# Editing a nanobody against glutathione S-transferase P

The target was the C-terminal domain of human glutathione S-transferase P.

Target sequence: DQQEAALVDMVNDGVEDLRCKYISLIYTNYEAGKDDYVKALPGQLKPFETLLSQNQGGKTFIVGDQISFADYNLLDLLLIHEVLAPGCLDAFPLLSAYVGRLSARPKLKAFLASPEYVNLPI

Starting nanobody, numbered sequentially along its chain: EVQLVESGGGLVQPGRSLTLSCAASGFPLILFTSGWYRQAPGKQRELVAAIRLEATEYADSVKGRFTISRDNAKNSIYLQMNSLRPEDTALYYCAAGIYISEPSYWGQGTQVTVSS

The two are predicted to dock like this:
């Protein structure tokens, strides 16, 4: 579906935008910049909560009714941010449920433990 | 300032065990992919083991014998090396980056020599 593919691309671009900010923080400014980054984080996460709410009430996937690369990309982004700022998803019930739901899927759980995941760029 | 400092290398007999440690400063290691490389005399540097969050990867030559682990409280990774063989003799490096194939940060290395 072209409309779903375009939406997947848009989600991936948004994920990459935040990922680039994360990478900049951890490589160049972690000690001095972490507090400000974490203070700004809710505003950076809110669009993803909104996107979830607009797709079947946030109870399935980020786009459509089937898992896609956008879900893998978003899940990874959320997992690394929970490491950086524990509790950062507490204000976002749909993102919180999404992470729990997707992380528990056997195929995703296996992927997140795999050499393939280790070799992906952060 | 980012630093990786390895320790735990030494001379051991074949079949014995050794644990390498790598302590990081300047950033939490868990935010990066990190791991161990080694370089034997006359050979290219090779990845031995890597860890990203809960995921691990090992070189085929060390699977079942070596285990990588991370202690977030100590900001350290470890390489538990069991059943050591003379072929494991090498300078072992701690490494970290956003892409383990091209790490951005390296330690100075710790020598492991497995010899009768």
């Amino acid at each position: 579906d072209q409309q779903e593919a375009a939406l997947v691309d848009m989600v991936n671009d948004g994920v990459e935008d935040l990922r680039c900010k994360y990478i900049s923080l951890i490589y160049t400014n972690y000690e001095a910049g972490k507090d400000d980054y974490v203070k700004a984080l809710p505003g950076q996460l809110k669009p993803f909560e909104t996107l979830l709410s607009q797709n079947q009430g946030g109870k399935t996937f980020i786009v459509g009714d089937q898992i896609s690369f956008a879900d893998y990309n978003l899940l990874d982004l959320l997992l690394i941010h929970e490491v950086l700022a524990p509790g950062c998803l507490d204000a976002f019930p749909l993102l919180s449920a999404y992470v729990g739901r997707l992380s528990a899927r056997p195929k995703l759980k296996a992927f997140l433990a795999s050499p393939e995941y280790v070799n992906l760029p952060i | 300032e980012v630093q990786l400092v390895e320790s735990g290398g030494g001379l051991v007999q074949p079949g014995r065990s050794l644990t390498l440690s790598c302590a990081a400063s300047g950033f939490p290691l868990i935010l990066f992919t990190s791991g161990w490389y080694r370089q034997a005399p006359g050979k290219q540097r090779e990845l031995v083991a890597a860890i990203r969050l809960e995921a691990t990867e090992y070189a085929d030559s060390v699977k079942g014998r070596f285990t990588i682990s991370r202690d977030n409280a100590k900001n350290s990774i470890y390489l538990q090396m069991n059943s050591l063989r003379p072929e494991d003799t090498a300078l072992y490096y701690c490494a970290a980056g956003i892409y383990i194939s091209e790490p951005s940060y390296w330690g100075q290395g710790t020598q492991v020599t497995v010899s009768s």

All structures and binding effects described here were computed, not measured.

1. The first binder edit, Glu57Tyr in CDR2, had an essentially neutral predicted effect, and the starting design remained the parent sequence. Glutamate had rested against target Pro115 and Val118 and hydrogen-bonded to Asn119. Tyrosine kept the packing and gave up the hydrogen bond, which suggested that this bond was dispensable.

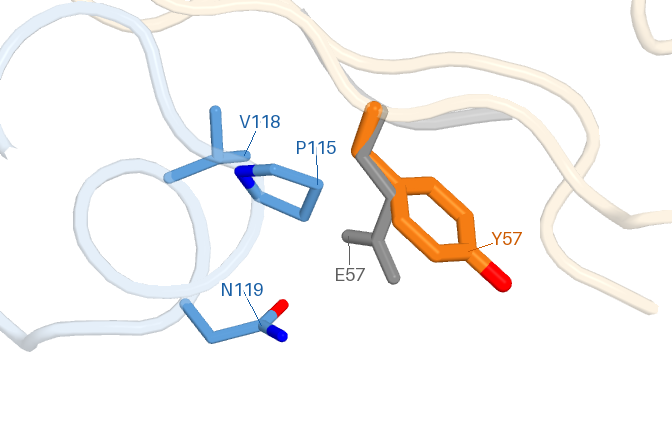
Glu57Tyr beside target Pro115, Val118 and Asn119, with the old side chain gray, the new one orange and target residues blue. Dashes in these pictures mark polar contacts in a single prediction; some don't hold up in repeat predictions, and the text doesn't count them.

2. Ala55Val and Glu57Tyr together were predicted to impair binding severely. Binder Ala55 had fitted against target Ala113 and Tyr117. Valine also reached Leu112, but binder Leu53 lost contact with target Tyr117. Because the tyrosine alone had been neutral, valine was the likely cause, its branched side chain perhaps shifting CDR2 out of place.

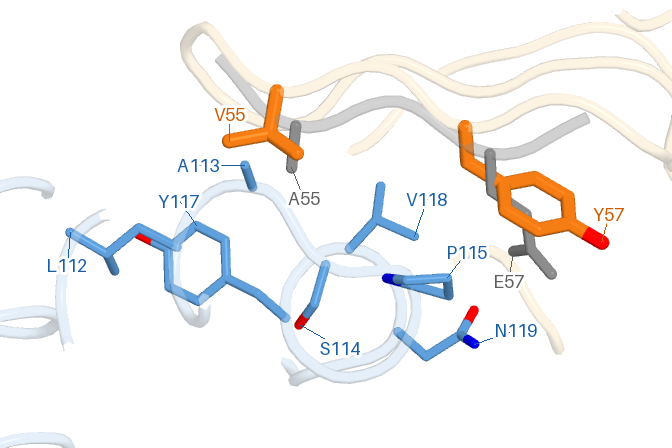
Ala55Val and Glu57Tyr along the target stretch from Leu112 to Asn119.

3. Phe32Trp in CDR1 was combined with Ala50Phe, Ala55Tyr and Thr56Met in CDR2, and the modelled interface deteriorated sharply. The original residues at 32 and 55 had met target Ile26, Tyr27, Ala113 and Tyr117, while the others only grazed the surface. Enlarging all four may have caused crowding, but the binder could not be placed reliably and no single edit could be blamed.

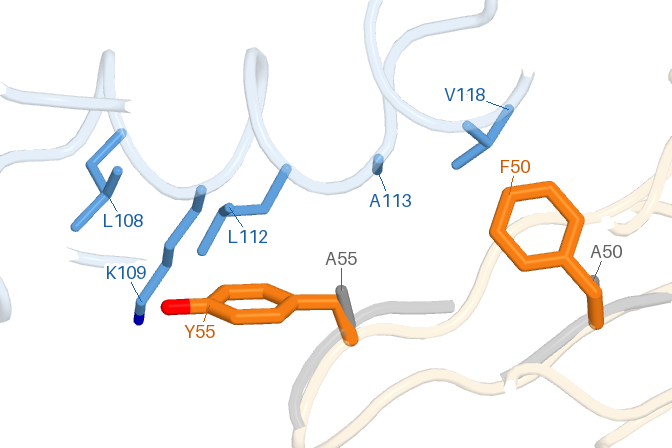
Ala55Tyr and Ala50Phe near target Leu108, Lys109, Leu112, Ala113 and Val118, with the old binder laid onto the new pose.

4. Ile30Lys in CDR1 was predicted to improve binding, and this variant became the parent sequence. Lysine lay against target Val83 as isoleucine had; its long hydrocarbon stem can cover a nonpolar group while its charged tip stays hydrated. Elsewhere, binder Arg52 gained hydrogen bonds to target Tyr117 and the Pro121 backbone, although these had also appeared in variant 1 without benefit.

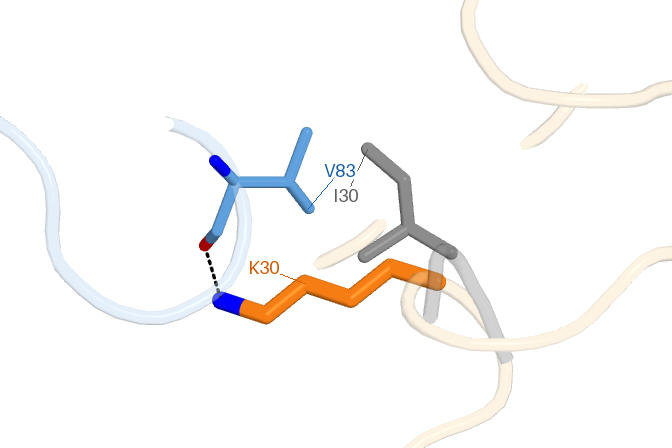
Ile30Lys next to target Val83.

5. For Thr33Trp with Arg52Val, the predicted effect was strongly negative. Binder Thr33 had only brushed the target. Arg52, despite lying near the like charge of target Arg19, had formed a salt bridge with Asp76 and hydrogen bonds to the backbone of Tyr117, Leu120 and Pro121. A valine side chain can do neither, but the bulky tryptophan may also have interfered, and no dependable binding arrangement emerged.

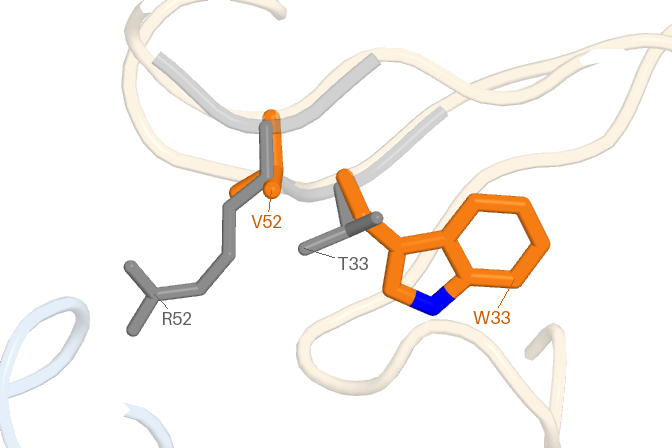
Arg52Val and Thr33Trp, with the old binder laid onto the new pose and no target residue close enough to draw.

6. With Thr33Ile in CDR1, the modelled interface deteriorated, and the edit was not retained. Isoleucine turned a glancing contact with target Ile122 into proper packing. However, binder Leu31 lost target Ile26, and binder Arg52 lost its packing on target Leu120 and a hydrogen bond to Tyr117. These losses may have outweighed the local gain.

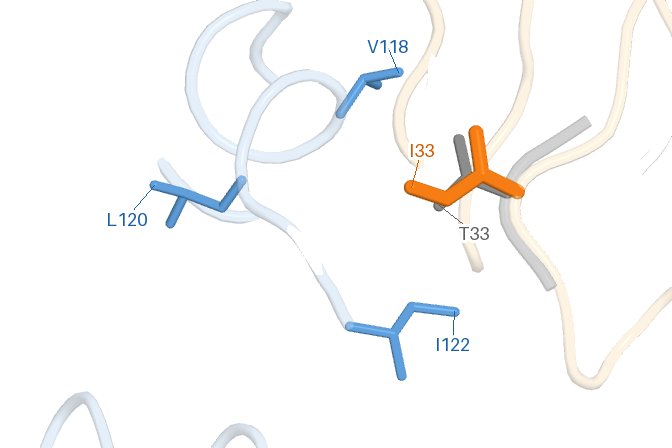
Thr33Ile among target Val118, Leu120 and Ile122.

7. Thr33Ile, Glu57Tyr, Glu102Ser and Ser104Thr together had a slightly positive predicted effect, and all four entered the parent sequence. Binder Ile33 met target Ile122, this time without the losses at binder Leu31 and Arg52, and Tyr57 covered target Pro115 and Val118. In CDR3, Thr104 preserved serine's hydrogen bond to target Tyr27, while position 102 made no lasting contact before or after. The gain could not be assigned to one edit.

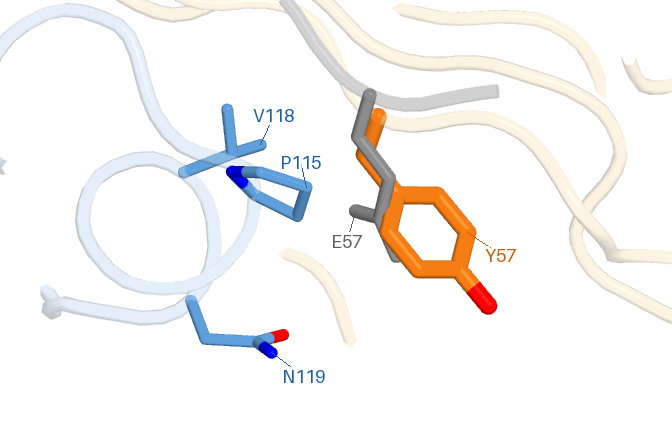
Glu57Tyr with target Pro115, Val118 and Asn119.

8. Ser34Thr left predicted binding about the same and was not carried forward. Neither side chain at this CDR1 position engaged the target steadily. A hydrogen bond from binder Tyr105 to the backbone of target Tyr27 disappeared, apparently at little cost.

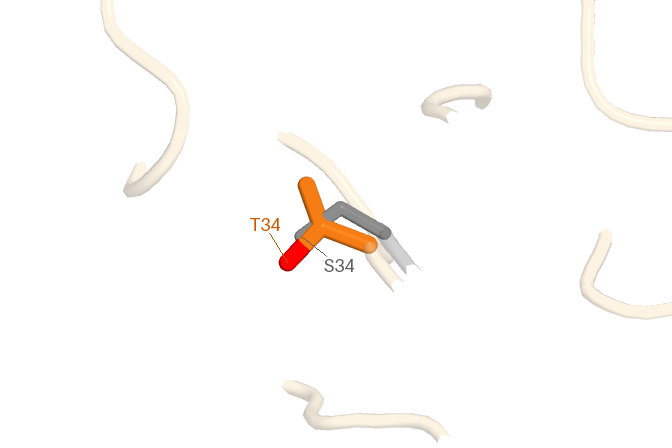
Ser34Thr, with no target residue near enough to draw.

9. The modelled interface held level with Tyr57Met, so tyrosine stayed. Methionine lay on target Pro115 and Val118 and additionally reached Asn119, while binder Arg52 lost hydrogen bonds to target Tyr117 and Pro121. Glutamate, tyrosine and methionine had now all served at position 57, suggesting that this patch accepted varied chemistry.

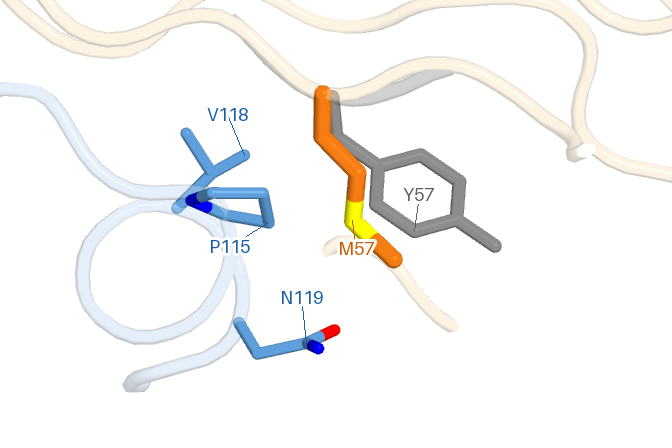
Tyr57Met against target Pro115, Val118 and Asn119.

10. Leu31Lys paired with Ala55Trp was predicted to impair binding greatly. Binder Leu31 had occupied a hydrophobic patch formed by target Ile26, Tyr30, Val83 and Leu84, where a charge would probably be costly to bury. Tryptophan, meanwhile, needed far more room than alanine beside target Ala113 and Tyr117. Either could explain why the binder's position became uncertain.

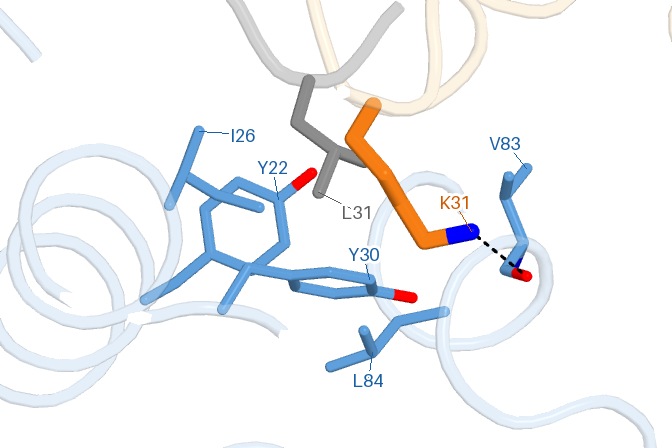
Leu31Lys with target Tyr22, Ile26, Tyr30, Val83 and Leu84.

11. The predicted effect of the reversion Ile33Thr was negative. Packing against target Ile122 faded to a light touch, binder Arg52 loosened its hold on target Tyr117 and Leu120, and binder Leu53 lost target Ile80. Since isoleucine had been the poorer residue in variant 6, its value appeared to depend on the accompanying edits of variant 7.

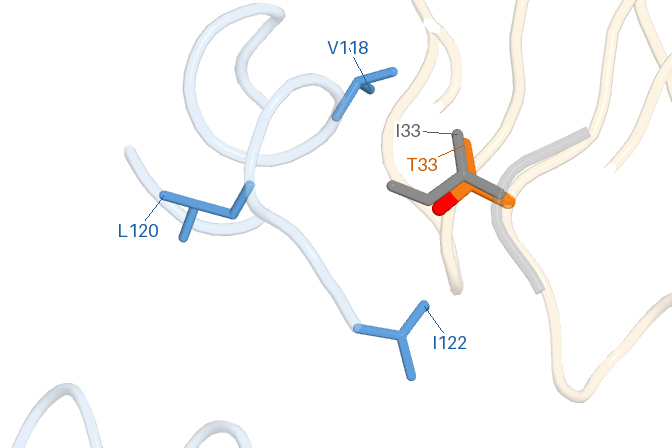
Ile33Thr near target Val118, Leu120 and Ile122.

12. With Pro28Val and Leu29Phe in CDR1, the modelled interface improved slightly, and both edits joined the parent sequence. Valine took over proline's contact with target Tyr30, and neither residue at 29 touched the target consistently. Binder Lys30 gained a hydrogen bond to the backbone of target Val83. A small adjustment of the loop was plausible, though the two edits were not separated.

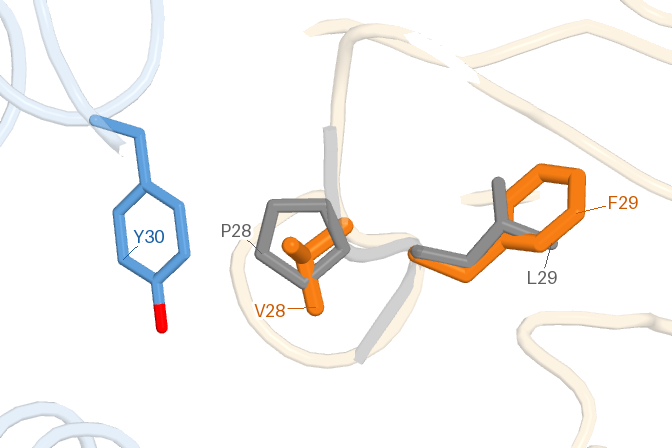
Pro28Val and Leu29Phe with target Tyr30.

13. Lys30Ile with Tyr105Met was predicted to impair binding. Methionine in CDR3 still lay against target Tyr27, and isoleucine still touched target Val83. Lacking a side-chain donor, however, isoleucine could not keep the hydrogen bond to the Val83 backbone, and binder Leu31 also lost contact with that residue. This variant alone could not divide the cost between the edits.

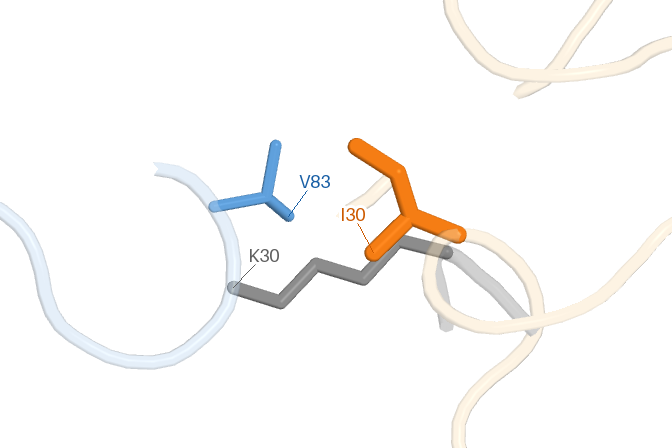
Lys30Ile beside target Val83.

14. Ile98Val in CDR3 made little predicted difference, and the parent sequence kept isoleucine. Valine preserved the packing against target Ile23, Tyr27 and Ile122, along with the hydrogen bonds from its own backbone to Tyr27 and the Ile122 backbone. A branched aliphatic residue one carbon smaller seemed sufficient.

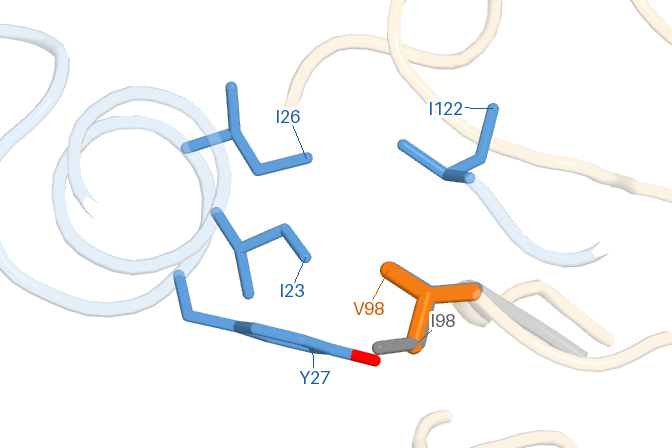
Ile98Val among target Ile23, Ile26, Tyr27 and Ile122.

15. Made alone, Lys30Ile had a negative predicted effect. As in variant 13, the hydrogen bond to target Val83 vanished, binder Leu31 parted from that residue, and binder Arg52 lost hydrogen bonds to target Tyr117 and Pro121. Removing lysine was thus enough to produce those losses, and the preference agreed with variant 4.

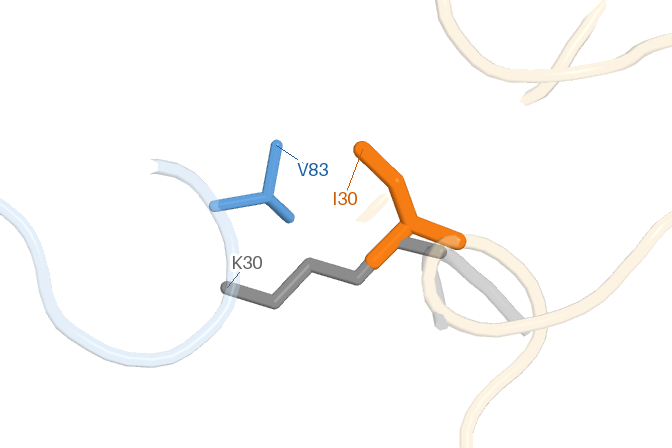
The single edit Lys30Ile at target Val83.

16. When Lys30Ile was combined with Ala55Val, the modelled interface deteriorated greatly. The losses of variant 15 recurred, while valine added target Val118 to alanine's contacts with Ala113 and Tyr117. The penalty exceeded that of Lys30Ile alone, again implicating valine. Touching more of the target probably reflected crowding in a space suited to a methyl group.

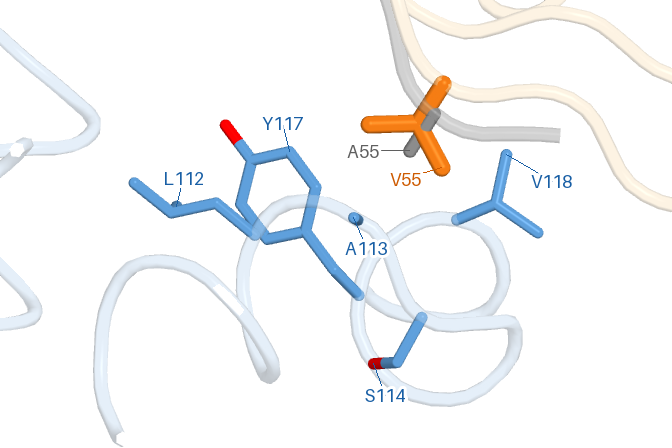
Ala55Val with target Leu112, Ala113, Ser114, Tyr117 and Val118.

17. Leu31Tyr and Ile98Phe together had a strongly negative predicted effect. Both rings kept the earlier contacts; Tyr31 added a hydrogen bond to target Tyr30, and Phe98 reached target Ile26. Yet binder Lys30 and Arg52 lost hydrogen bonds. Larger side chains may have wedged the surfaces out of register, although the contacts did not explain the size of the drop or identify the responsible edit.

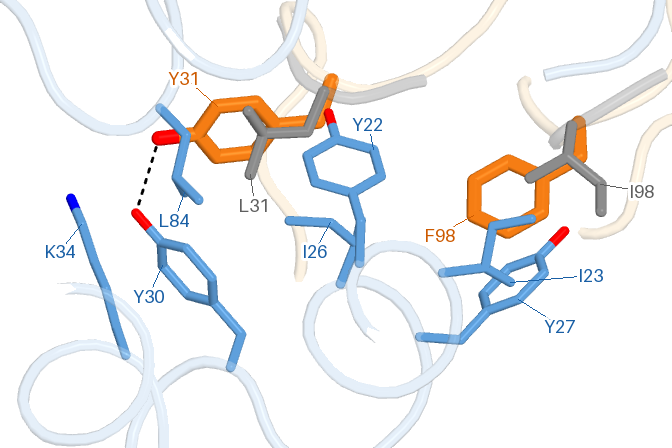
Leu31Tyr and Ile98Phe with target residues including Tyr22, Ile23, Ile26, Tyr27, Tyr30 and Leu84.

18. Phe32Ile in CDR1 was predicted to impair binding severely. Isoleucine still touched target Ile26 and Tyr27, but binder Leu53 lost target Leu79 and Val83, and binder Lys30 lost its hydrogen bond. The flat aromatic ring may have seated the neighbouring loops in a way that a branched side chain could not, despite similar hydrophobicity.

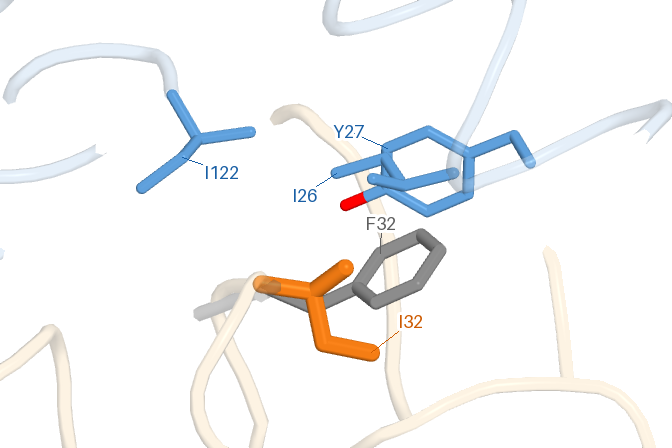
Phe32Ile near target Ile26, Tyr27 and Ile122.

19. With Ile33Ala, Glu54Gly, Tyr99Arg and Ser101Asp, the modelled interface deteriorated sharply. Ala33 scarcely reached target Ile122, Arg99 kept tyrosine's contact with target Pro121, and position 54 still had no steady partner. Asp101 gained hydrogen bonds to target Asn119, but binder Leu53 and Ile98 lost target Val83 and Ile23, respectively. New polar contacts apparently failed to offset lost packing, though no edit was isolated.

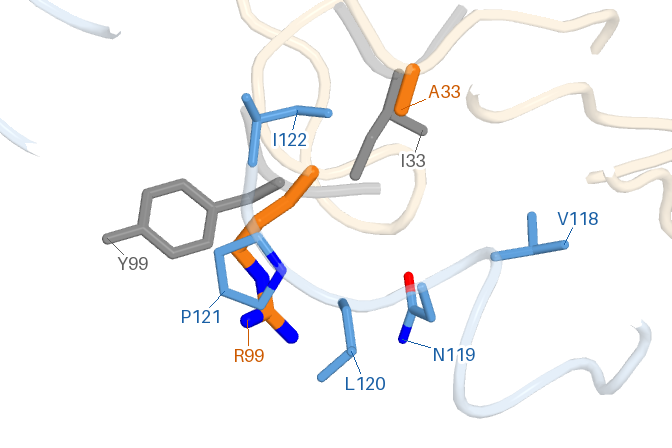
Ile33Ala and Tyr99Arg along target Val118 to Ile122.

The best design was variant 12, which was predicted to bind far better than the starting nanobody. It carried Pro28Val, Leu29Phe, Ile30Lys, Thr33Ile, Glu57Tyr, Glu102Ser and Ser104Thr.

Final sequence: EVQLVESGGGLVQPGRSLTLSCAASGFVFKLFISGWYRQAPGKQRELVAAIRLEATYYADSVKGRFTISRDNAKNSIYLQMNSLRPEDTALYYCAAGIYISSPTYWGQGTQVTVSS

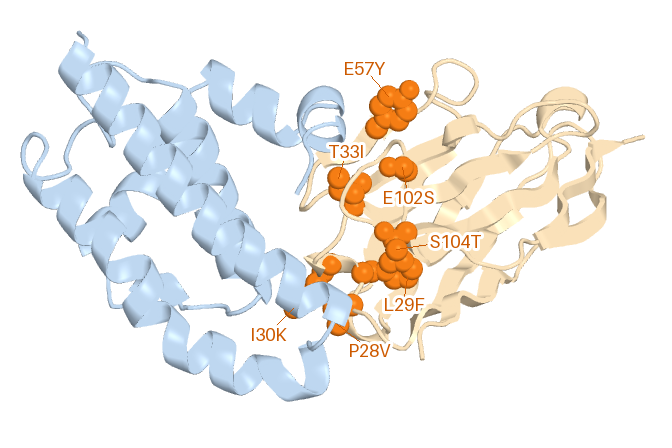
The final complex, with the target pale blue, the binder pale orange and side chains that differ from the start as orange spheres.

The predictions favored a binder with closely fitted hydrophobic side chains against the target's helices. These were leucine at 31 for target Ile26, Tyr30, Val83 and Leu84; phenylalanine at 32 for target Ile26 and Tyr27; and isoleucine or valine at 98 for target Ile23, Tyr27 and Ile122. Binder Leu53, never edited, covered target Leu79, Ile80, Val83 and Tyr117. Isoleucine at 33 was favored only alongside the other edits of variant 7.

Among polar residues, the favored designs kept binder Arg52, linking target Asp76 to the backbone around Tyr117 to Pro121, and had lysine rather than isoleucine at 30, beside target Val83. Binder position 55 was best left as alanine, whereas 57 was permissive.

The predictions argued most directly against valine at 55 and isoleucine at 32. On the weaker evidence of combined edits, they also discouraged removing Arg52, placing a charge at 31, or introducing large rings at 31, 55 and 98.